Scientist: The target is the pheromone binding protein of Rhyparobia maderae: MRSLQLTCLLAVATATLADSTQSYKDAMGPLVRECMGSVSATEDDFKTVLNRNPLESRTAQCLLACALDKVGLISPEGAIYTGDDLMPVMNRLYGFNDFKTVMKAKAVNDCANQVNGAYPDRCDLIKNFTDCVRNSY

The starting nanobody is: QVQLVESGGGLVQAGGSLRLSCAASGSILSELFMGWYRQAPGKQRELVAAISRLGTTAYADSVKGRFTLSRDNAKNTVYLQMNSLKPEDTAVYYCNVLLDNDYWGQGTQVTVSS

Folding the sequences together gives this model.
């Protein structure tokens, strides 16, 4: 009974995220590749970032920070974009035609507001930002 | 702050149709990510339809196939065409931006009788 319900929940969760996961990988994959040399990243770091696994190493944190800057998430002043400025990046990463992704934008915005100004190091900023977003589910 | 005014609500029999309008002053609607929300008595306000700056639309499952969001850039107006209305669609309907939406207009009442 619990294993069947867990299997159904995992299948629903993966099916729910399938389109946004592929859209994320399509948008981010090339940008993460561009960043690998600058942070001396490994293929394990690449997989960690692209699969949105927890960023346990500083190298993975800096790899994602570089790629998120290239996708347009980070302002010239080093802050994560919020409000209407966030929406074009959300659309690029996840697509707009997925209603759940549109609803996700609020959680992303709240997390950006929470972490902006608290972390002068870009890699630390992105680590704490992604932790906040992960905990908002 | 974007100033938005909703109109077009009313009383309609189940299965009927209404078209809601959202007009803006001081802002160009085609430059915004917007949505239609509704709030039934005693319930939280919920997003039901959204439109991107490029005109791509998305709908909540409860209204998909029945509601159509469109935009007329020449009139700076967004519409919600509501077809096959059900009593559970009864609510005050609001338009607003998707983020930074602390201000809300009066909305427009939609009442669907059985």
């Amino acid at each position: 009974m619990r294993s069947l319900q867990l299997t159904c929940l995992l299948a629903v969760a993966t099916a729910t995220l399938a389109d946004s996961t592929q859209s994320y990988k399509d948008a981010m994959g090339p940008l993460v590749r561009e960043c690998m040399g600058s942070v001396s990243a490994t293929e394990d770091d690449f997989k960690t970032v692209l699969n949105r696994n927890p960023l346990e190493s500083r190298t993975a944190q800096c790899l994602l920070a570089c790629a998120l800057d290239k996708v347009g998430l980070i302002s010239p002043e080093g802050a994560i974009y919020t409000g209407d400025d966030l929406m074009p990046v959300m659309n690029r990463l996840y697509g707009f035609n997925d209603f759940k992704t549109v609803m996700k934008a609020k959680a992303v915005n709240d997390c950006a507001n929470q972490v902006n100004g608290a972390y002068p190091d870009r890699c630390d900023l992105i680590k704490n930002f992604t932790d906040c977003v992960r905990n908002s589910y | 702050q974007v100033q938005l005014v909703e109109s077009g609500g009313g009383l309609v029999q189940a299965g009927g149709s209404l078209r809601l309008s959202c007009a803006a002053s001081g802002s160009i609607l085609s430059e915004l990510f917007m949505g239609w929300y509704r709030q039934a008595p005693g319930k939280q306000r919920e997003l039901v339809a959204a439109i991107s700056r490029l005109g791509t639309t998305a709908y909540a499952d409860s209204v998909k196939g029945r509601f159509t969001l469109s935009r007329d850039n020449a009139k700076n107006t967004v519409y919600l065409q509501m077809n096959s209305l059900k009593p559970e669609d009864t609510a005050v309907y609001y338009c607003n931006v998707l983020l930074d939406n602390d201000y809300w207009g009066q909305g427009t009442q939609v009442t669907v009788s059985s």

Colleague: Every structure here, and every gain, loss or lack of change, is computed rather than measured.

Scientist: Numbering sequentially along each chain, what does D100Y do? The binder's Asp100, in CDR3, only grazes the target's Gly83, Asp84 and Asn109.

Colleague: It scores below the starting design, which remains the parent sequence. The variant has no reliable modelled pose, perhaps because a large ring fits poorly here.

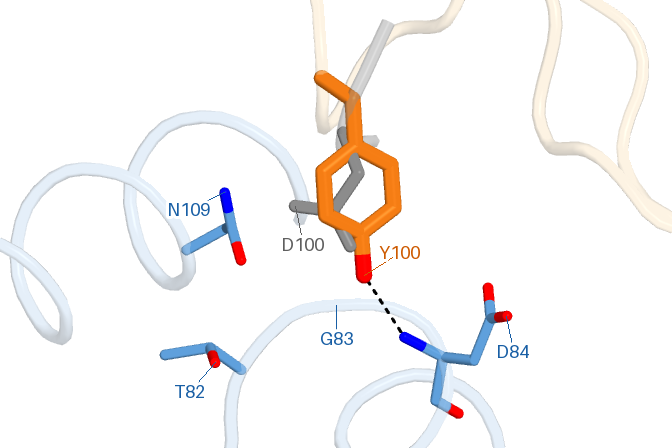
D100Y near the target's Thr82, Gly83, Asp84 and Asn109, with the old side chain gray, the new one orange and target residues blue. Dashes in these pictures mark polar contacts in a single prediction; a bond that most other predictions lack is treated as absent in the text.

Scientist: And L98W? The binder's Leu98, also in CDR3, rests against the target's Phe96 and Val102.

Colleague: That substitution is expected to hurt, and no clear binding arrangement emerges. Tryptophan keeps the hydrophobic character but may be too bulky for the space.

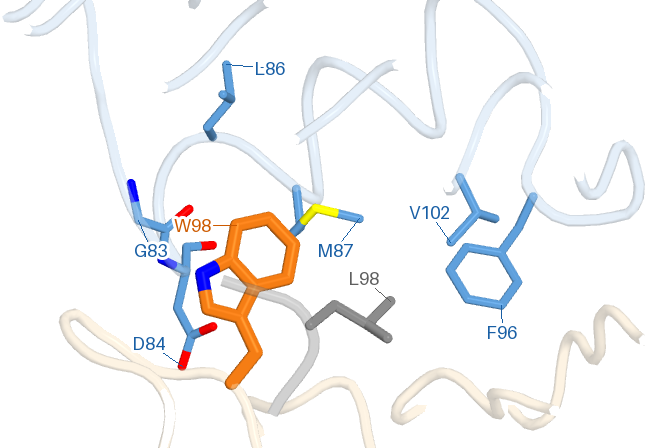
L98W overlaid on the parent's pose, with the target's Met87, Phe96 and Val102.

Scientist: Next door, the binder's Leu99 contacts the target's Gly83, Leu86, Met87 and Asn109. What about L99F?

Colleague: Predicted binding is improved, so this becomes the parent sequence. The ring keeps Gly83, Met87 and Asn109, leaves Leu86, and reaches the target's Ala105 and Lys106, probably filling the site more fully. The binder's Leu98 gains packing and a backbone hydrogen bond with Lys106, and its Phe33 meets the target's Asp84, though its Ala50 and Leu98 lose the target's Phe96.

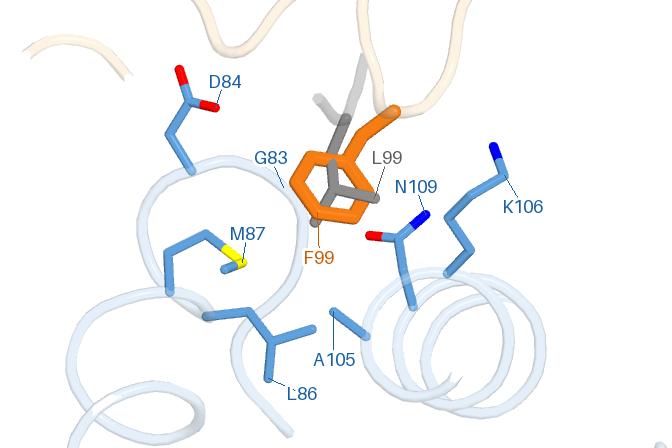
L99F among the target's Gly83, Leu86, Met87, Ala105, Lys106 and Asn109.

Scientist: How does E31R+D100T fare? The binder's Glu31, in CDR1, brushes the target's Asp84. Its Asp100 now hydrogen-bonds to the target's Asn109 and Asn113, close to the like-charged Asp110.

Colleague: The pair is predicted to be damaging and is dropped. No dependable pose is found. Threonine may be unable to keep those hydrogen bonds, but either substitution could be responsible.

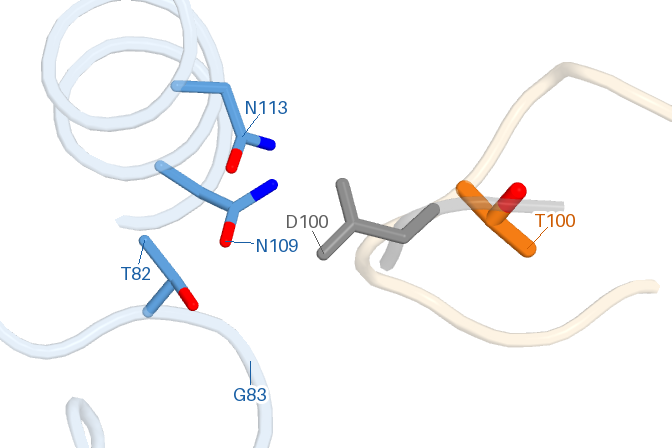
D100T overlaid on the parent's pose, near the target's Asn109 and Asn113.

Scientist: What about F33Y in CDR1? The binder's Phe33 lies against the target's Asp84, Met87 and Phe96.

Colleague: This variant is predicted to bind better and is carried forward. Tyrosine touches the same residues, so the contacts don't explain the gain. Its hydroxyl may suit the partly polar surroundings while the ring preserves the packing.

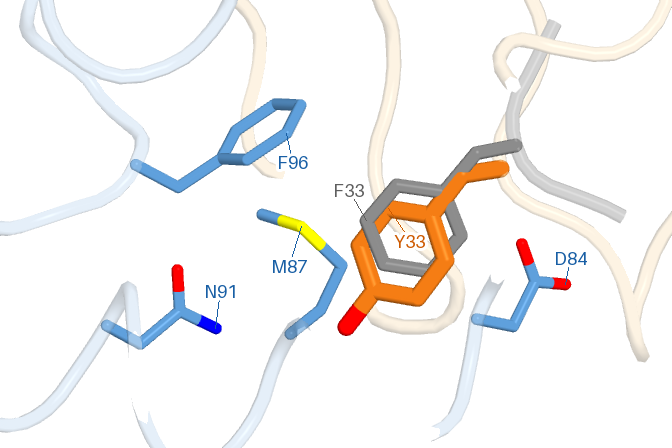
F33Y beside the target's Asp84, Met87, Asn91 and Phe96.

Scientist: D100E lengthens the binder side chain that hydrogen-bonds to the target's Asn109 and Asn113. Does that matter?

Colleague: Predicted binding is essentially unchanged, and the parent sequence keeps aspartate. Glutamate only skims those asparagines and the target's Thr82, which suggests the hydrogen bonds are not indispensable.

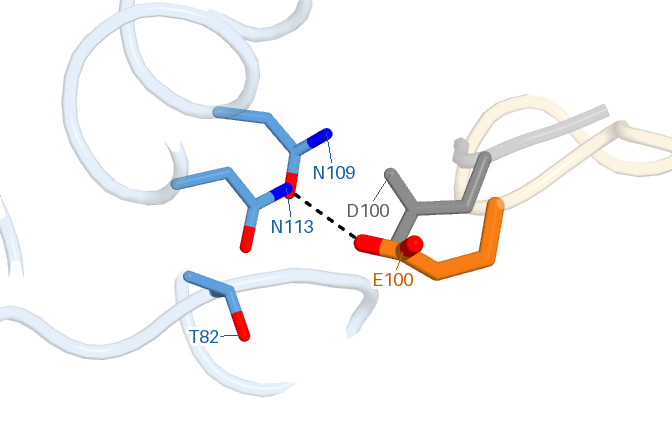
D100E near the target's Thr82, Asn109 and Asn113.

Scientist: Consider Y33Q+F99Y+D100E. The binder's Tyr33 covers the target's Asp84, Met87 and Phe96. Its Phe99 sits among the target's Gly83, Asp84, Met87, Ala105, Lys106 and Asn109, and its Asp100 bonds to the two asparagines.

Colleague: It scores far below the parent sequence, with no trustworthy pose. D100E was tolerated alone, so suspicion falls on removing the ring at 33, adding a hydroxyl in the close surroundings of 99, or both.

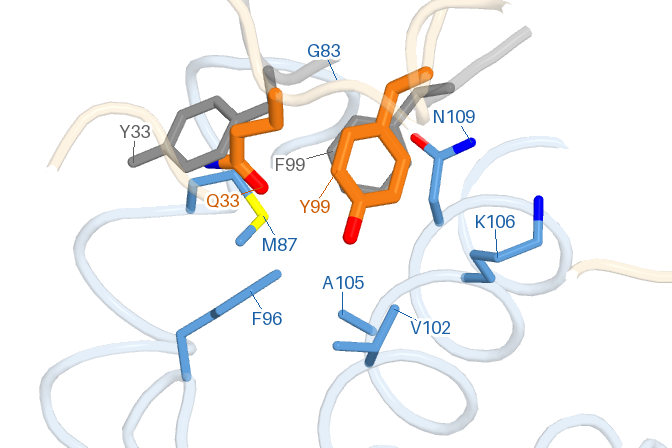
F99Y and Y33Q, with the target's Gly83, Met87, Phe96, Ala105, Lys106 and Asn109.

Scientist: And Y33R alone, where the binder's tyrosine meets that same Asp84, Met87 and Phe96 patch on the target?

Colleague: It is predicted to bind far worse, again without a settled pose. Arginine could in principle pair with Asp84, but a flexible, charged side chain is probably a poor replacement for a ring against methionine and phenylalanine.

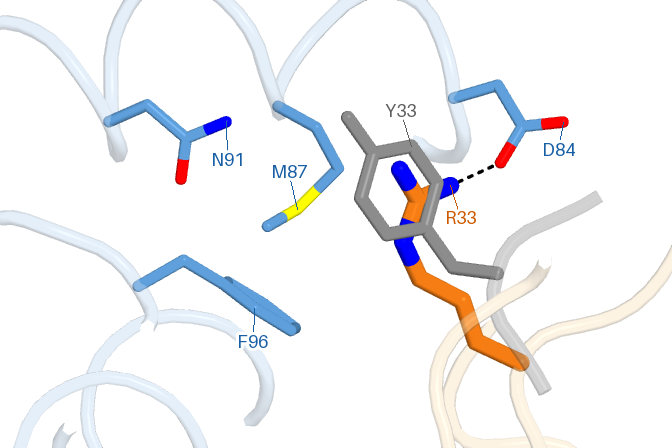
Y33R beside the target's Asp84, Met87, Asn91 and Phe96.

Scientist: The binder's Glu31 and Leu32 both make only glancing contact with the target's Asp84. What happens with E31L+L32H?

Colleague: The combination is predicted to be advantageous and becomes the parent sequence. His32 hydrogen-bonds to Asp84, while Leu31 remains marginal. Giving that carboxylate a donor and removing a nearby negative charge could both contribute, and this variant cannot separate them.

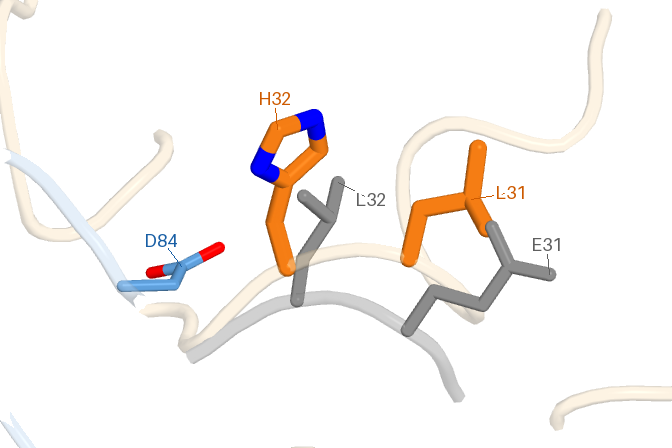
L32H and E31L next to the target's Asp84.

Scientist: What of L29I+A50S+D100N? The binder's Leu29, in CDR1, has no lasting target contact. Its Ala50, in CDR2, touches the target's Val102, and its Asp100 bonds to the target's Asn109 and Asn113.

Colleague: Predicted binding is improved, and all three are kept. Ile29 stays out of contact, Ser50 just grazes Val102, and Asn100 retains both hydrogen bonds. The binder's Thr56 gains contact with the target's Asn97, while its Tyr33 loses the target's Phe96. A neutral amide may ease repulsion from the target's Asp110, though no substitution can be credited individually.

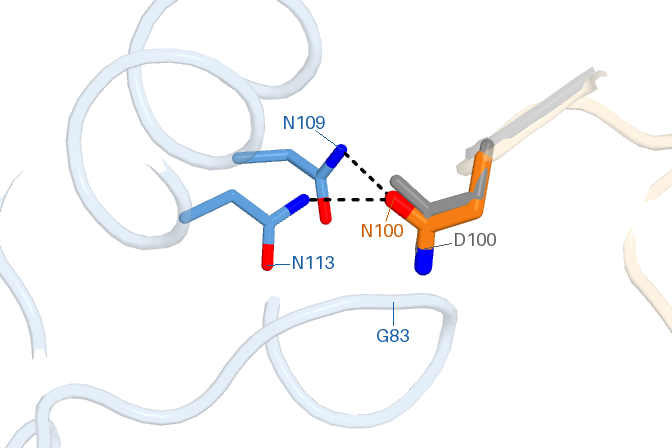
D100N with the target's Gly83, Asn109 and Asn113.

Scientist: So the binder's Thr56, in CDR2, now leans on the target's Asn97. How about T56R?

Colleague: It is predicted to be tolerated, scoring about level with the parent sequence, which stays. Arginine contacts the same Asn97, and its charge apparently finds no useful partner.

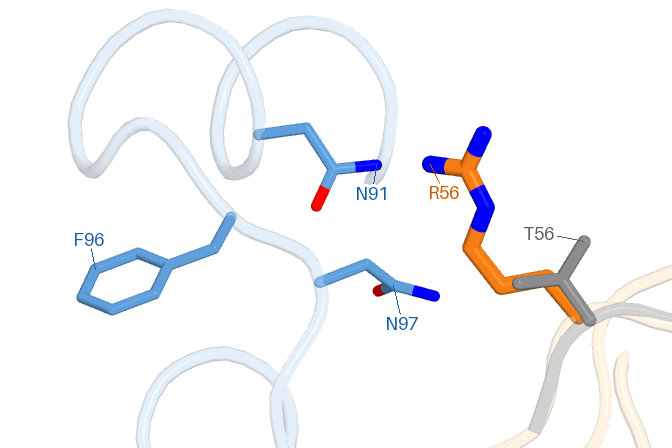
T56R near the target's Asn91, Phe96 and Asn97.

Scientist: And T56R+L98V+D102Q? Besides that Thr56 contact, the binder's Leu98 touches the target's Val102 and makes a backbone hydrogen bond to its Lys106. The binder's Asp102, in CDR3, has no consistent partner.

Colleague: This is expected to hurt badly, and no convincing pose remains. Since T56R was neutral alone, the cause may be valine's shorter reach, an effect of D102Q on the loop, or their combination.

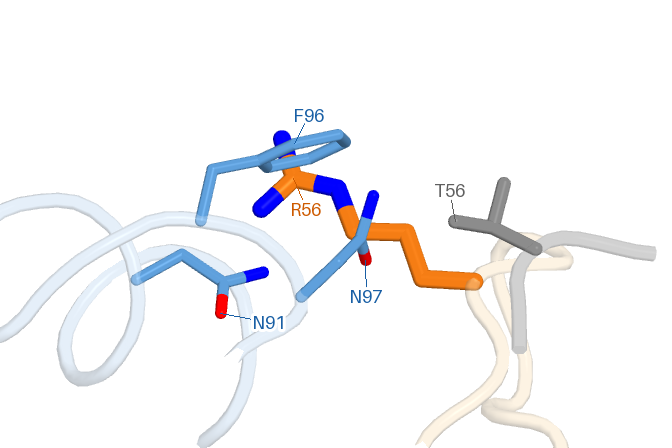
T56R overlaid on the parent's pose, near the target's Asn91, Phe96 and Asn97.

Scientist: What does T56L+N101P do? The binder's Thr56 still meets the target's Asn97, and its Asn101, in CDR3, makes no regular target contact.

Colleague: It scores above the parent sequence and replaces it. Leu56 keeps the Asn97 contact, Pro101 stays off the target, and the binder's Leu98 regains packing against the target's Lys106. Proline might steady the loop, or leucine might fit better, but neither is tested alone.

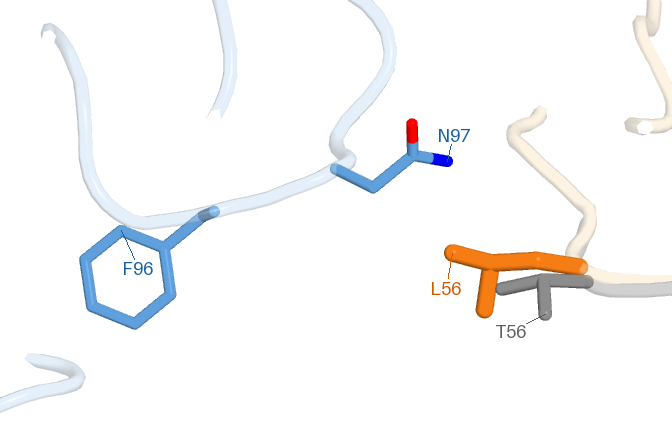
T56L beside the target's Phe96 and Asn97.

Scientist: The binder's Ser50 hardly reaches the target's Val102. What about S50Y?

Colleague: Predicted binding is reduced, so serine stays. Tyrosine hydrogen-bonds to the target's Asn97 and presses against its Phe99 and Val102. Those added contacts don't explain the loss, though the ring may crowd a spot better suited to a small residue.

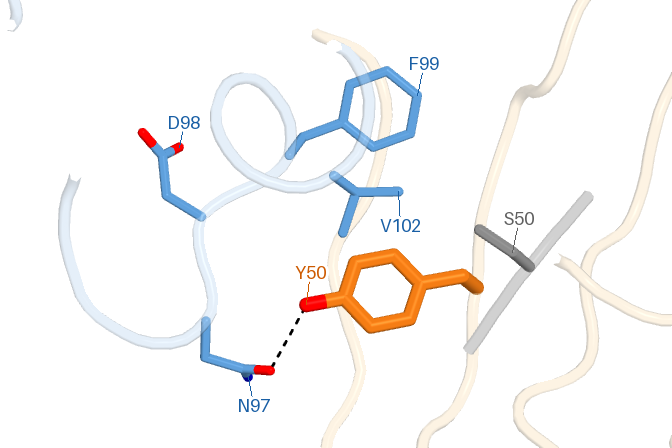
S50Y among the target's Asn97, Asp98, Phe99 and Val102.

Scientist: And Y33L? The binder's Tyr33 now rests on the target's Asp84 and Met87, with a backbone hydrogen bond to Asp84.

Colleague: The variant is predicted to bind worse and is set aside. Leucine keeps all those contacts, so the reason is not obvious. A flat ring may cover this surface better than a branched chain.

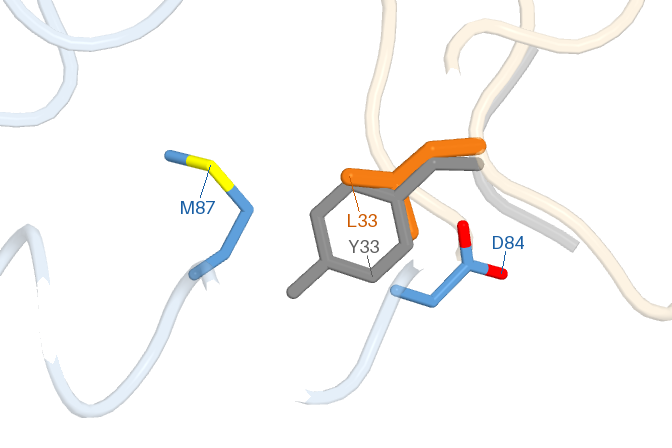
Y33L against the target's Asp84 and Met87.

Scientist: How about H32L+Y33L+L98V? The binder's His32 hydrogen-bonds to the target's Asp84, and its Tyr33 is as just described. Its Leu98 contacts the target's Val102 and Lys106, bonding to the latter through the backbone.

Colleague: Together they are predicted to be damaging, and the parent sequence stands. Leu32 loses the hydrogen bond, Leu33 stops packing against Asp84, and Val98 no longer reaches Val102, although both backbone bonds survive. The binder's Arg53 also loses its salt bridge to Asp84. Weaker engagement of that aspartate is a plausible cause, but Y33L already hurts alone, so the other substitutions' shares are unclear.

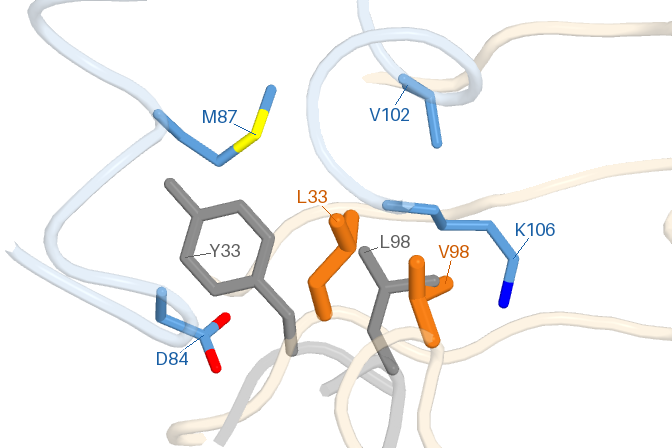
Y33L and L98V with the target's Asp84, Met87, Val102 and Lys106.

Scientist: Which design comes out best overall?

Colleague: The one carrying L29I+E31L+L32H+F33Y+A50S+T56L+L99F+D100N+N101P. It is predicted to bind far better than the starting design, with a confidently modelled interface: QVQLVESGGGLVQAGGSLRLSCAASGSIISLHYMGWYRQAPGKQRELVASISRLGLTAYADSVKGRFTLSRDNAKNTVYLQMNSLKPEDTAVYYCNVLFNPDYWGQGTQVTVSS

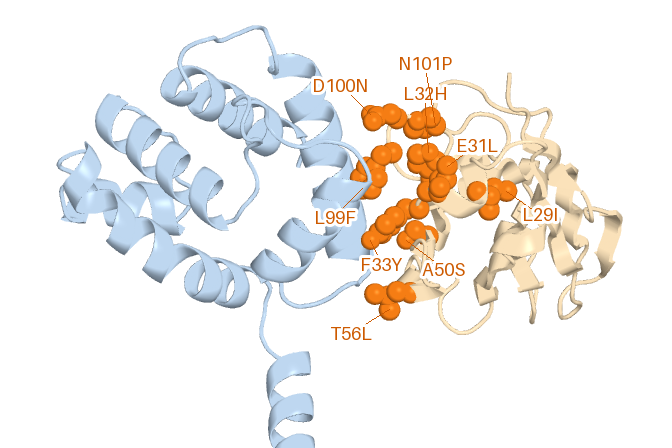
The whole final complex, with the target pale blue, the binder pale orange and the side chains that differ from the start as orange spheres.

Scientist: What does this target want from a binder?

Colleague: The predictions favor phenylalanine at binder position 99, nestled among the target's Gly83, Met87, Ala105, Lys106 and Asn109. They also favor an aromatic ring at 33, preferably tyrosine, over the target's Asp84 and Met87, and leucine at 98 against its Val102 and Lys106.

Polar partners surround this core in the model. The binder's His32, Arg53 and Tyr33 backbone engage the target's Asp84, its Tyr37 bonds to the target's Lys106, and its Asn100 bonds to the target's Asn109 and Asn113. The framework's Leu47, Ala58 and Ala60 cover the target's Phe99, though they were never varied. Binder position 56, beside the target's Asn97, appears permissive.

The predictions argue against large rings at binder positions 50, 98 and 100, and against giving up the ring at 33, especially for arginine. They also show that extra contacts do not guarantee better predicted binding.